User: The target is large ribosomal subunit protein bL21 from an unclassified Candidatus Omnitrophota organism, possibly one domain of it. The site is a surface of strands and neighbouring loops, and the binder is a nanobody, numbered sequentially along its chain.

Target: MSGYAIVEAGGRQWRVEPGTQLRVNRLDAAVGSRHVIDRVLLAGDGTTVQVGQPYLPGAKVLCEVLEQTKGPKVITYKFRRRENYRKTVGHRQQLTKLLVKDIQI

Starting nanobody: QVQLVESGGGLVQPGGSLRLSCAASRSVSDFFFMGWYRQAPGKERESVASHVKGGGEKYADSVKGRFTISRDNAKNTVYLQMNSLKPEDTAVYYCTTLLSDSPEMSWGQGTQVTVSS

Predicted structure:
Amino acid sequence: MSGYAIVEAGGRQWRVEPGTQLRVNRLDAAVGSRHVIDRVLLAGDGTTVQVGQPYLPGAKVLCEVLEQTKGPKVITYKFRRRENYRKTVGHRQQLTKLLVKDIQI
Amino acid sequence: QVQLVESGGGLVQPGGSLRLSCAASRSVSDFFFMGWYRQAPGKERESVASHVKGGGEKYADSVKGRFTISRDNAKNTVYLQMNSLKPEDTAVYYCTTLLSDSPEMSWGQGTQVTVSS
């Protein structure tokens, strides 16, 4: 096994390896461009593990931007008794899909 | 999804001991990674102790020899034994895990540990 990492992206922590696709909050980046994740919590190869405190210094996960897309529609209900009012508001989180290309420790 | 509930925190004098527990809603044998992190006021969350399946146990230098991570598979519980506590160990302690079949870490709500005279 060539290696894996646990990274922090978009306020969440993800297990990744080359080929993993992530959906993170929208980045201002062109499709096909390079994106680097430098908040790497740990990395390993199945026999050895390095753990950051909280991040591994110098560790990087290199990604390619695959898509600018939207997440599932989130519906918010509004209700006001005095006005006898009910409203549904739809919202979709804007997301960027990243392809993990390489893990550099 | 896994739910994690920490307990065992509290106020303790320097030199004292505490044992933190983290009850899990899934079998701890399913964990790829399990660990304890802590966050002191004004600081970033830091790793304290961790276990990666097949990779053994790792400890922060500041707690090595004093803290021990362990688990009880029958109770689905992860522990952190904390001995020889120091005021700098004061923090909120969080249990975390990554299931073998999940891409995302899960976190507990935290338990406060205060080491003070």
């Amino acid at each position: 096994m060539s290696g894996y990492a646990i990274v922090e992206a978009g306020g969440r922590q993800w297990r990744v390896e080359p080929g993993t696709q992530l959906r993170v909050n929208r980045l201002d980046a062109a499709v096909g461009s390079r994106h680097v994740i430098d908040r790497v919590l740990l990395a390993g190869d199945g026999t050895t593990v390095q753990v950051g405190q909280p991040y591994l210094p110098g560790a990087k996960v290199l990604c390619e931007v695959l898509e600018q897309t939207k997440g599932p529609k989130v519906i918010t209900y509004k209700f006001r008794r005095r006005e006898n009012y009910r409203k549904t508001v739809g919202h979709r989180q804007q997301l960027t899909k990243l392809l993990v290309k390489d893990i550099q420790i | 999804q896994v739910q994690l509930v920490e307990s065992g925190g509290g106020l303790v004098q320097p030199g004292g001991s505490l044992r933190l527990s983290c009850a899990a809603s899934r079998s701890v044998s399913d964990f790829f990674f399990m660990g304890w992190y802590r966050q002191a006021p004004g600081k970033e969350r830091e790793s304290v102790a961790s276990h990666v399946k097949g990779g053994g146990e790792k400890y922060a230098d500041s707690v090595k020899g004093r803290f021990t991570i362990s688990r009880d598979n029958a109770k689905n519980t992860v522990y952190l034994q904390m001995n020889s506590l120091k005021p700098e160990d004061t923090a909120v302690y969080y249990c975390t895990t990554l299931l073998s079949d999940s891409p995302e870490m899960s976190w507990g709500q935290g338990t406060q540990v205060t080491v003070s005279s």

How do they meet?

Expert: All structures and binding effects described here are computed, not measured. The nanobody's CDR3 loop runs along the target strand from Arg12 to Arg15, pairing backbone to backbone. CDR1 rests against target Tyr4 and Leu42, and CDR2 against target Val49 and Val51.

User: What does L98N do in CDR3?

Expert: Predicted affinity falls. Leu98 lies against target Ile6 and Arg15, while the mutant has no reliable placement. Polar asparagine probably covers Ile6 poorly and brings no charge to pair with Arg15. Leucine stays.

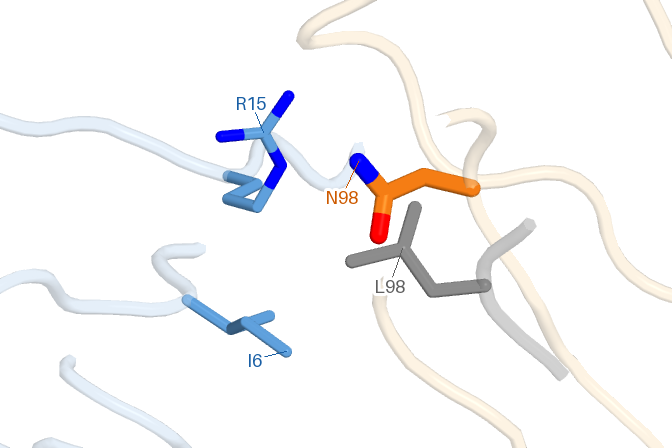
L98N beside target Ile6 and Arg15, with the old side chain gray, the new one orange and target residues blue. These views use one predicted model apiece and draw its polar contacts as dashes; some don't hold up in repeat predictions, and the text doesn't count them.

User: And F33L+L98Y?

Expert: This mutant is predicted to bind far worse. Phe33 in CDR1 normally meets target Leu42, and Leu98 meets Ile6 and Arg15. With both replaced, the binding geometry is uncertain and the blame cannot be divided. Neither substitution is kept.

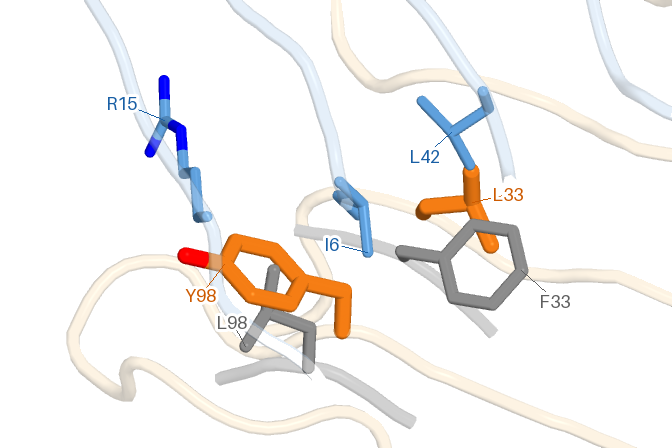
F33L+L98Y with target Ile6, Arg15 and Leu42.

User: What about K58H in CDR2?

Expert: Predicted affinity rises, making this the best design so far. Histidine touches target Val49 and Val51 just as lysine does, but its compact, mostly neutral ring may suit these nonpolar residues better than a flexible, charged chain. Framework Tyr37 also gains contact with target Leu41.

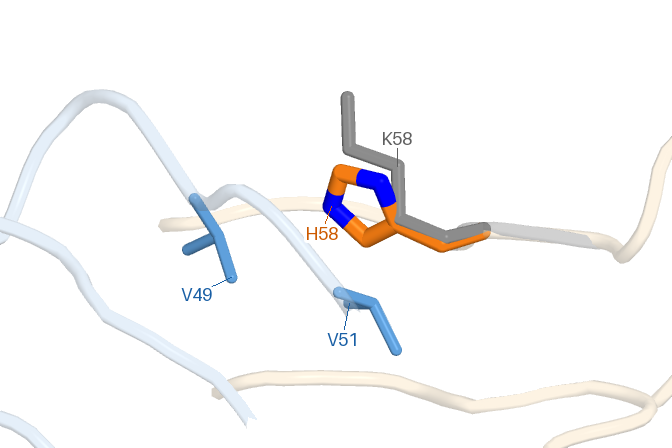
K58H with target Val49 and Val51.

User: What happens on adding P103Q in CDR3?

Expert: The predicted effect is positive, and it is carried forward. Glutamine keeps proline's backbone hydrogen bond with target Arg15, while also leaning on Trp14 and hydrogen bonding to the Gln21 backbone. That longer, polar reach plausibly explains the gain, even though nanobody Tyr37 loses its contact with Leu41.

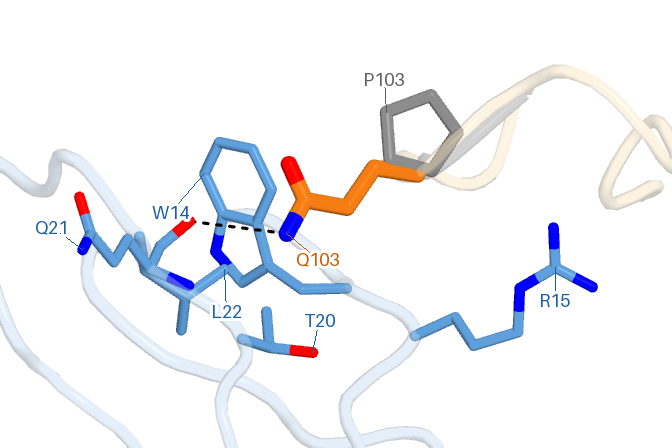
P103Q with target Trp14, Arg15, Thr20, Gln21 and Leu22.

User: How does G55V fare in CDR2?

Expert: Predicted affinity is about the same. Glycine only grazes target Val49, whereas valine sits against Thr47, Thr48 and Val49. The extra contact brings no evident benefit, so glycine stays.

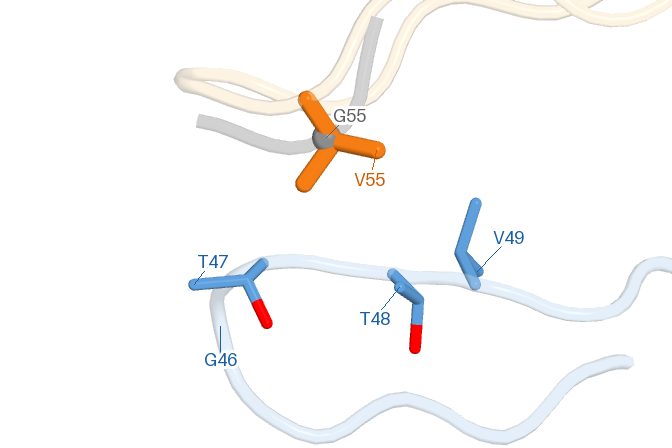
G55V with target Gly46 through Val49.

User: What does L98S do?

Expert: Predicted affinity decreases sharply, so leucine is retained. Serine hydrogen bonds to target Arg15 but gives up leucine's packing against Ile6 and Arg15. Nanobody Gln103 also trades target Trp14 for Thr20. A small, neutral hydroxyl group apparently cannot make up for the lost nonpolar surface.

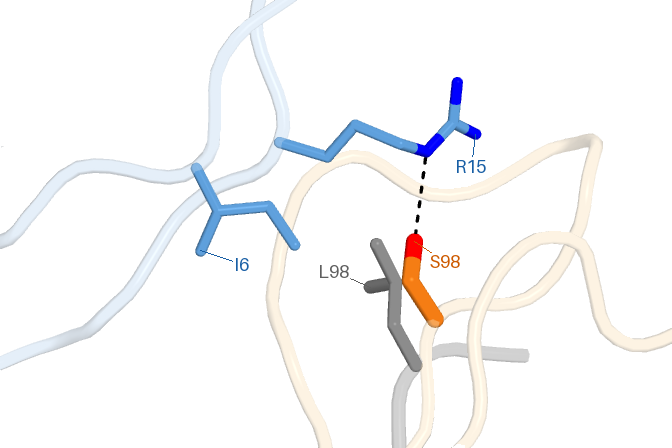
L98S with target Ile6 and Arg15.

User: And L98Y on its own?

Expert: It is a far poorer predicted binder and is dropped. The mutant cannot be placed with confidence, so its contacts are unknown. Tyrosine may be too bulky for the space leucine fills beside target Ile6 and Arg15.

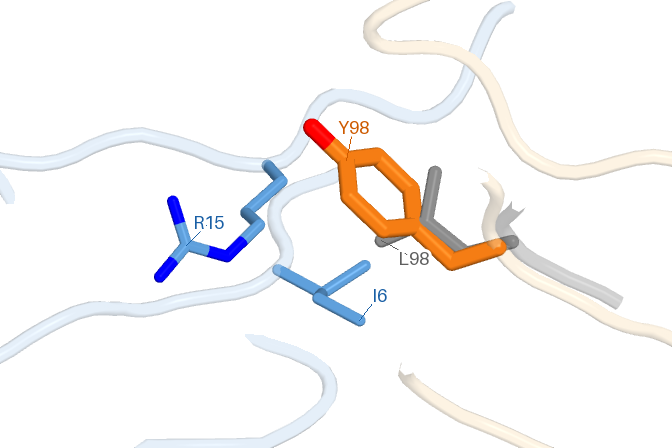
L98Y with target Ile6 and Arg15.

User: What about L98Y+M105T?

Expert: Predicted affinity falls far below that of the best design so far, and neither is kept. Met105 in CDR3 normally touches target Ile6 and Gln13 and pairs with the Gln13 backbone, so both substitutions alter the cover over Ile6. No dependable arrangement emerges, and because L98Y is already very damaging alone, threonine's share is unclear.

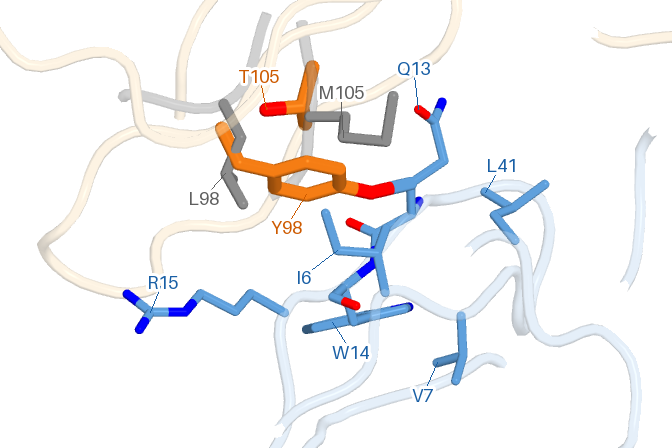
L98Y+M105T with target Ile6, Gln13, Trp14, Arg15 and nearby residues.

User: And L98D+M105L?

Expert: Predicted affinity holds roughly level. Asp98 exchanges leucine's packing for a salt bridge with target Arg15. Leu105 preserves methionine's contacts and adds target Trp14, which nanobody Gln103 lets go, while nanobody Val52 gains target Tyr4. The charge pair, the new packing or both may offset the loss of Leu98, but neither substitution is seen alone. The pair is not adopted.

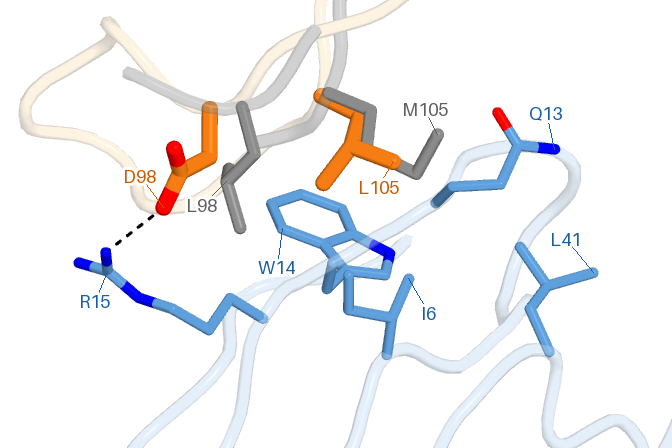
L98D+M105L with target Ile6, Gln13, Trp14, Arg15 and Leu41.

User: How does F32Y+L98S compare?

Expert: It is predicted to bind much worse and is set aside. In the best design so far, Phe32 in CDR1 touches target Tyr4 and Arg15, and Leu98 touches Ile6 and Arg15. The mutant's position is uncertain. L98S alone causes a large loss, so this says little about tyrosine at 32.

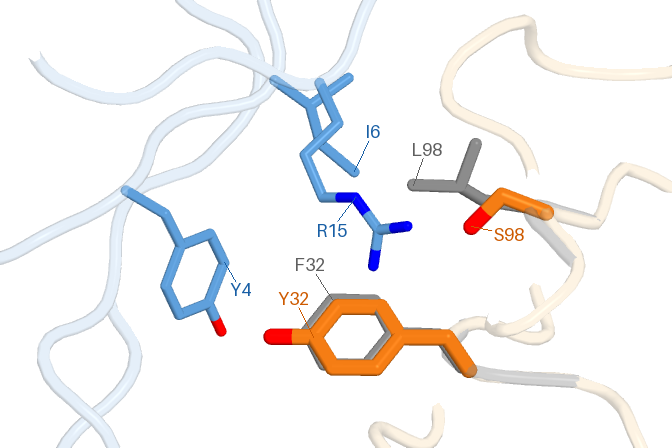
F32Y+L98S laid onto the earlier design's pose, with target Tyr4, Ile6 and Arg15.

User: What does F32Q do?

Expert: The predicted effect is strongly negative, so Phe32 stays. Without its ring against target Tyr4 and Arg15, no trustworthy complex is obtained. Aromatic rings pack well against tyrosine and arginine, and flexible, polar glutamine is probably a poor stand-in.

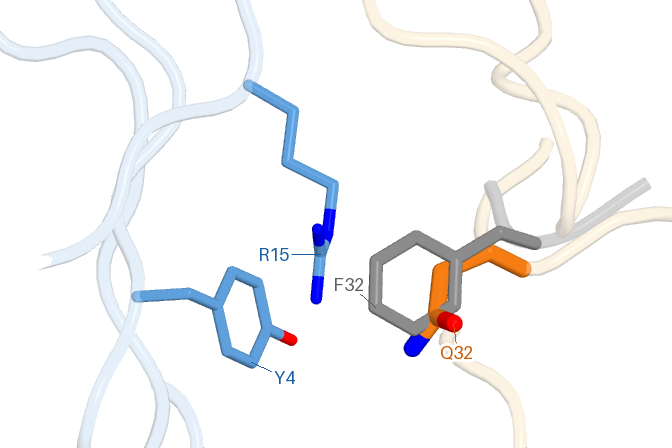
F32Q with target Tyr4 and Arg15.

User: What about G55N+S102A?

Expert: Predicted affinity increases, and both join the best design so far. Where glycine only skims target Val49, Asn55 rests on it and hydrogen bonds to the Thr47 backbone. In CDR3, Ser102's backbone hydrogen bond to target Arg15 gives way to a faint contact from alanine. Asparagine's new bond is a plausible contributor, but the two effects cannot be separated.

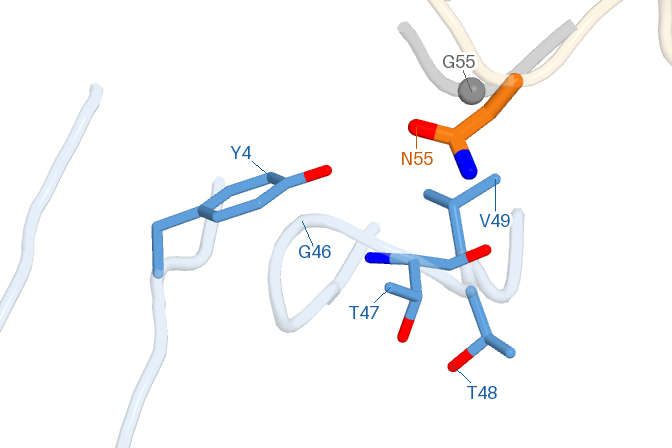
G55N with target Tyr4 and Gly46 through Val49.

User: And N55H from there?

Expert: Predicted affinity hardly moves, so Asn55 remains. Histidine loses the hydrogen bond to target Thr47 and lies against Thr48 and Val49. Either that packing compensates or the bond contributes little.

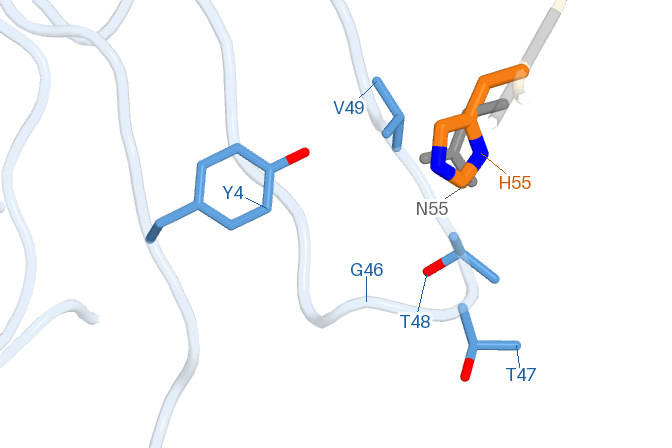
N55H with target Tyr4 and Gly46 through Val49.

User: How about N55H+L99P?

Expert: The predicted effect is about neutral, and neither is kept. His55 replaces the hydrogen bond with packing along target Thr47, Thr48 and Val49. In CDR3, Leu99 has no consistent target contact and proline merely brushes Arg15, which may explain why it is tolerated.

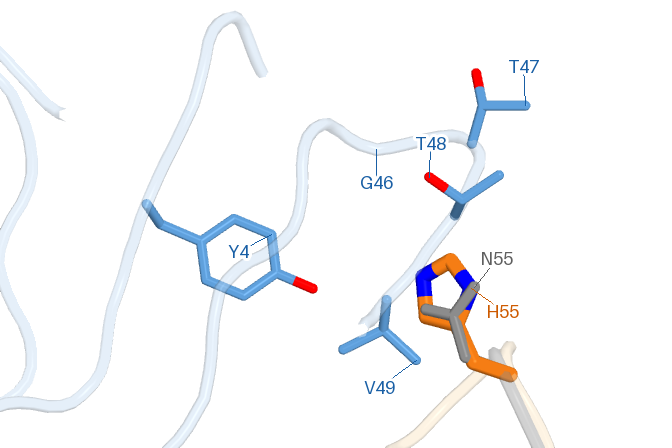
N55H from N55H+L99P, with target Tyr4 and Gly46 through Val49.

User: What does F32W+G56A do?

Expert: This mutant is predicted to bind better, and both are carried forward. Phe32 by now touches target Tyr4, Ile6 and Arg15, and tryptophan meets the same residues with a broader ring. Position 56 in CDR2 makes no lasting contact before or after. Nanobody Val52 gains target Leu42 and Gln103 gains target Leu22, while framework Glu44 swaps a salt bridge with target Arg39 for contact with Pro54. The larger ring may fit more snugly, or alanine may stiffen its loop; neither is isolated.

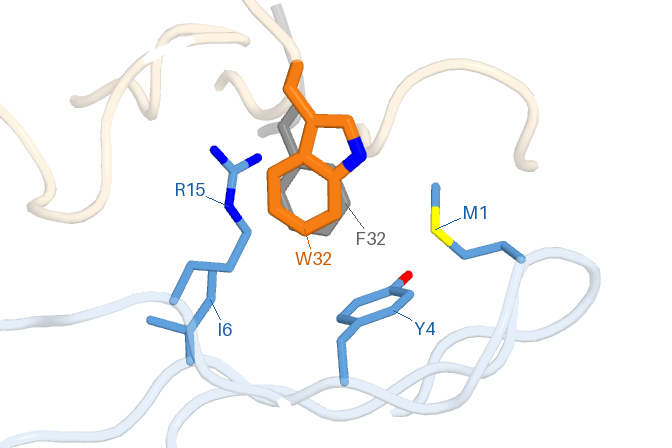
F32W with target Met1, Tyr4, Ile6 and Arg15.

User: And A102Q?

Expert: Predicted affinity is essentially unchanged, so alanine stays. In the best design so far, Ala102 hydrogen bonds to target Arg15 through its backbone, and glutamine does the same. The side chain probably matters little to that bond.

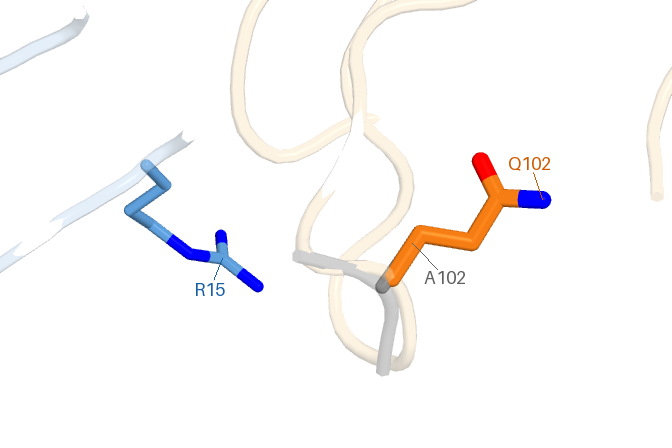
A102Q with target Arg15.

User: Which design is best overall?

Expert: The one carrying F32W+G55N+G56A+K58H+S102A+P103Q. It is a far better predicted binder than the starting nanobody, and its interface is modelled with confidence.

Final nanobody: QVQLVESGGGLVQPGGSLRLSCAASRSVSDFWFMGWYRQAPGKERESVASHVKGNAEHYADSVKGRFTISRDNAKNTVYLQMNSLKPEDTAVYYCTTLLSDAQEMSWGQGTQVTVSS

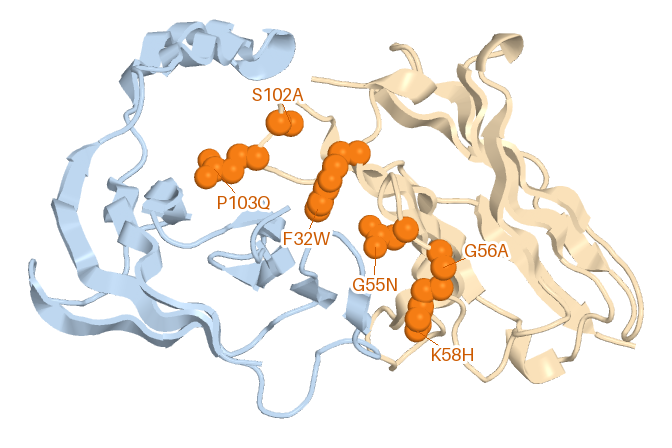
The whole final complex, with the target pale blue, the nanobody pale orange and side chains that differ from the start as orange spheres.

User: What does this target want from a binder?

Expert: The predictions favor nonpolar cover over target Tyr4, Ile6 and the side chain of Arg15, supplied by an aromatic ring at binder position 32 and leucine at 98, with Phe33 and Met105 alongside. They also favor a CDR3 backbone paired with target Gln13 and Arg15, and glutamine at 103 reaching Trp14, Gln21 and Leu22. Binder Glu104 forms a salt bridge with target Arg12 and Trp107 hydrogen bonds to Gln13, though neither is varied. Beside target Val49 and Val51, histidine at 58 is preferred to lysine. Binder positions 55 and 102 appear permissive.

The substitutions to avoid are glutamine at 32 and asparagine, serine or tyrosine at 98. Aspartate at 98, seen only with leucine at 105, merely breaks even in predicted affinity.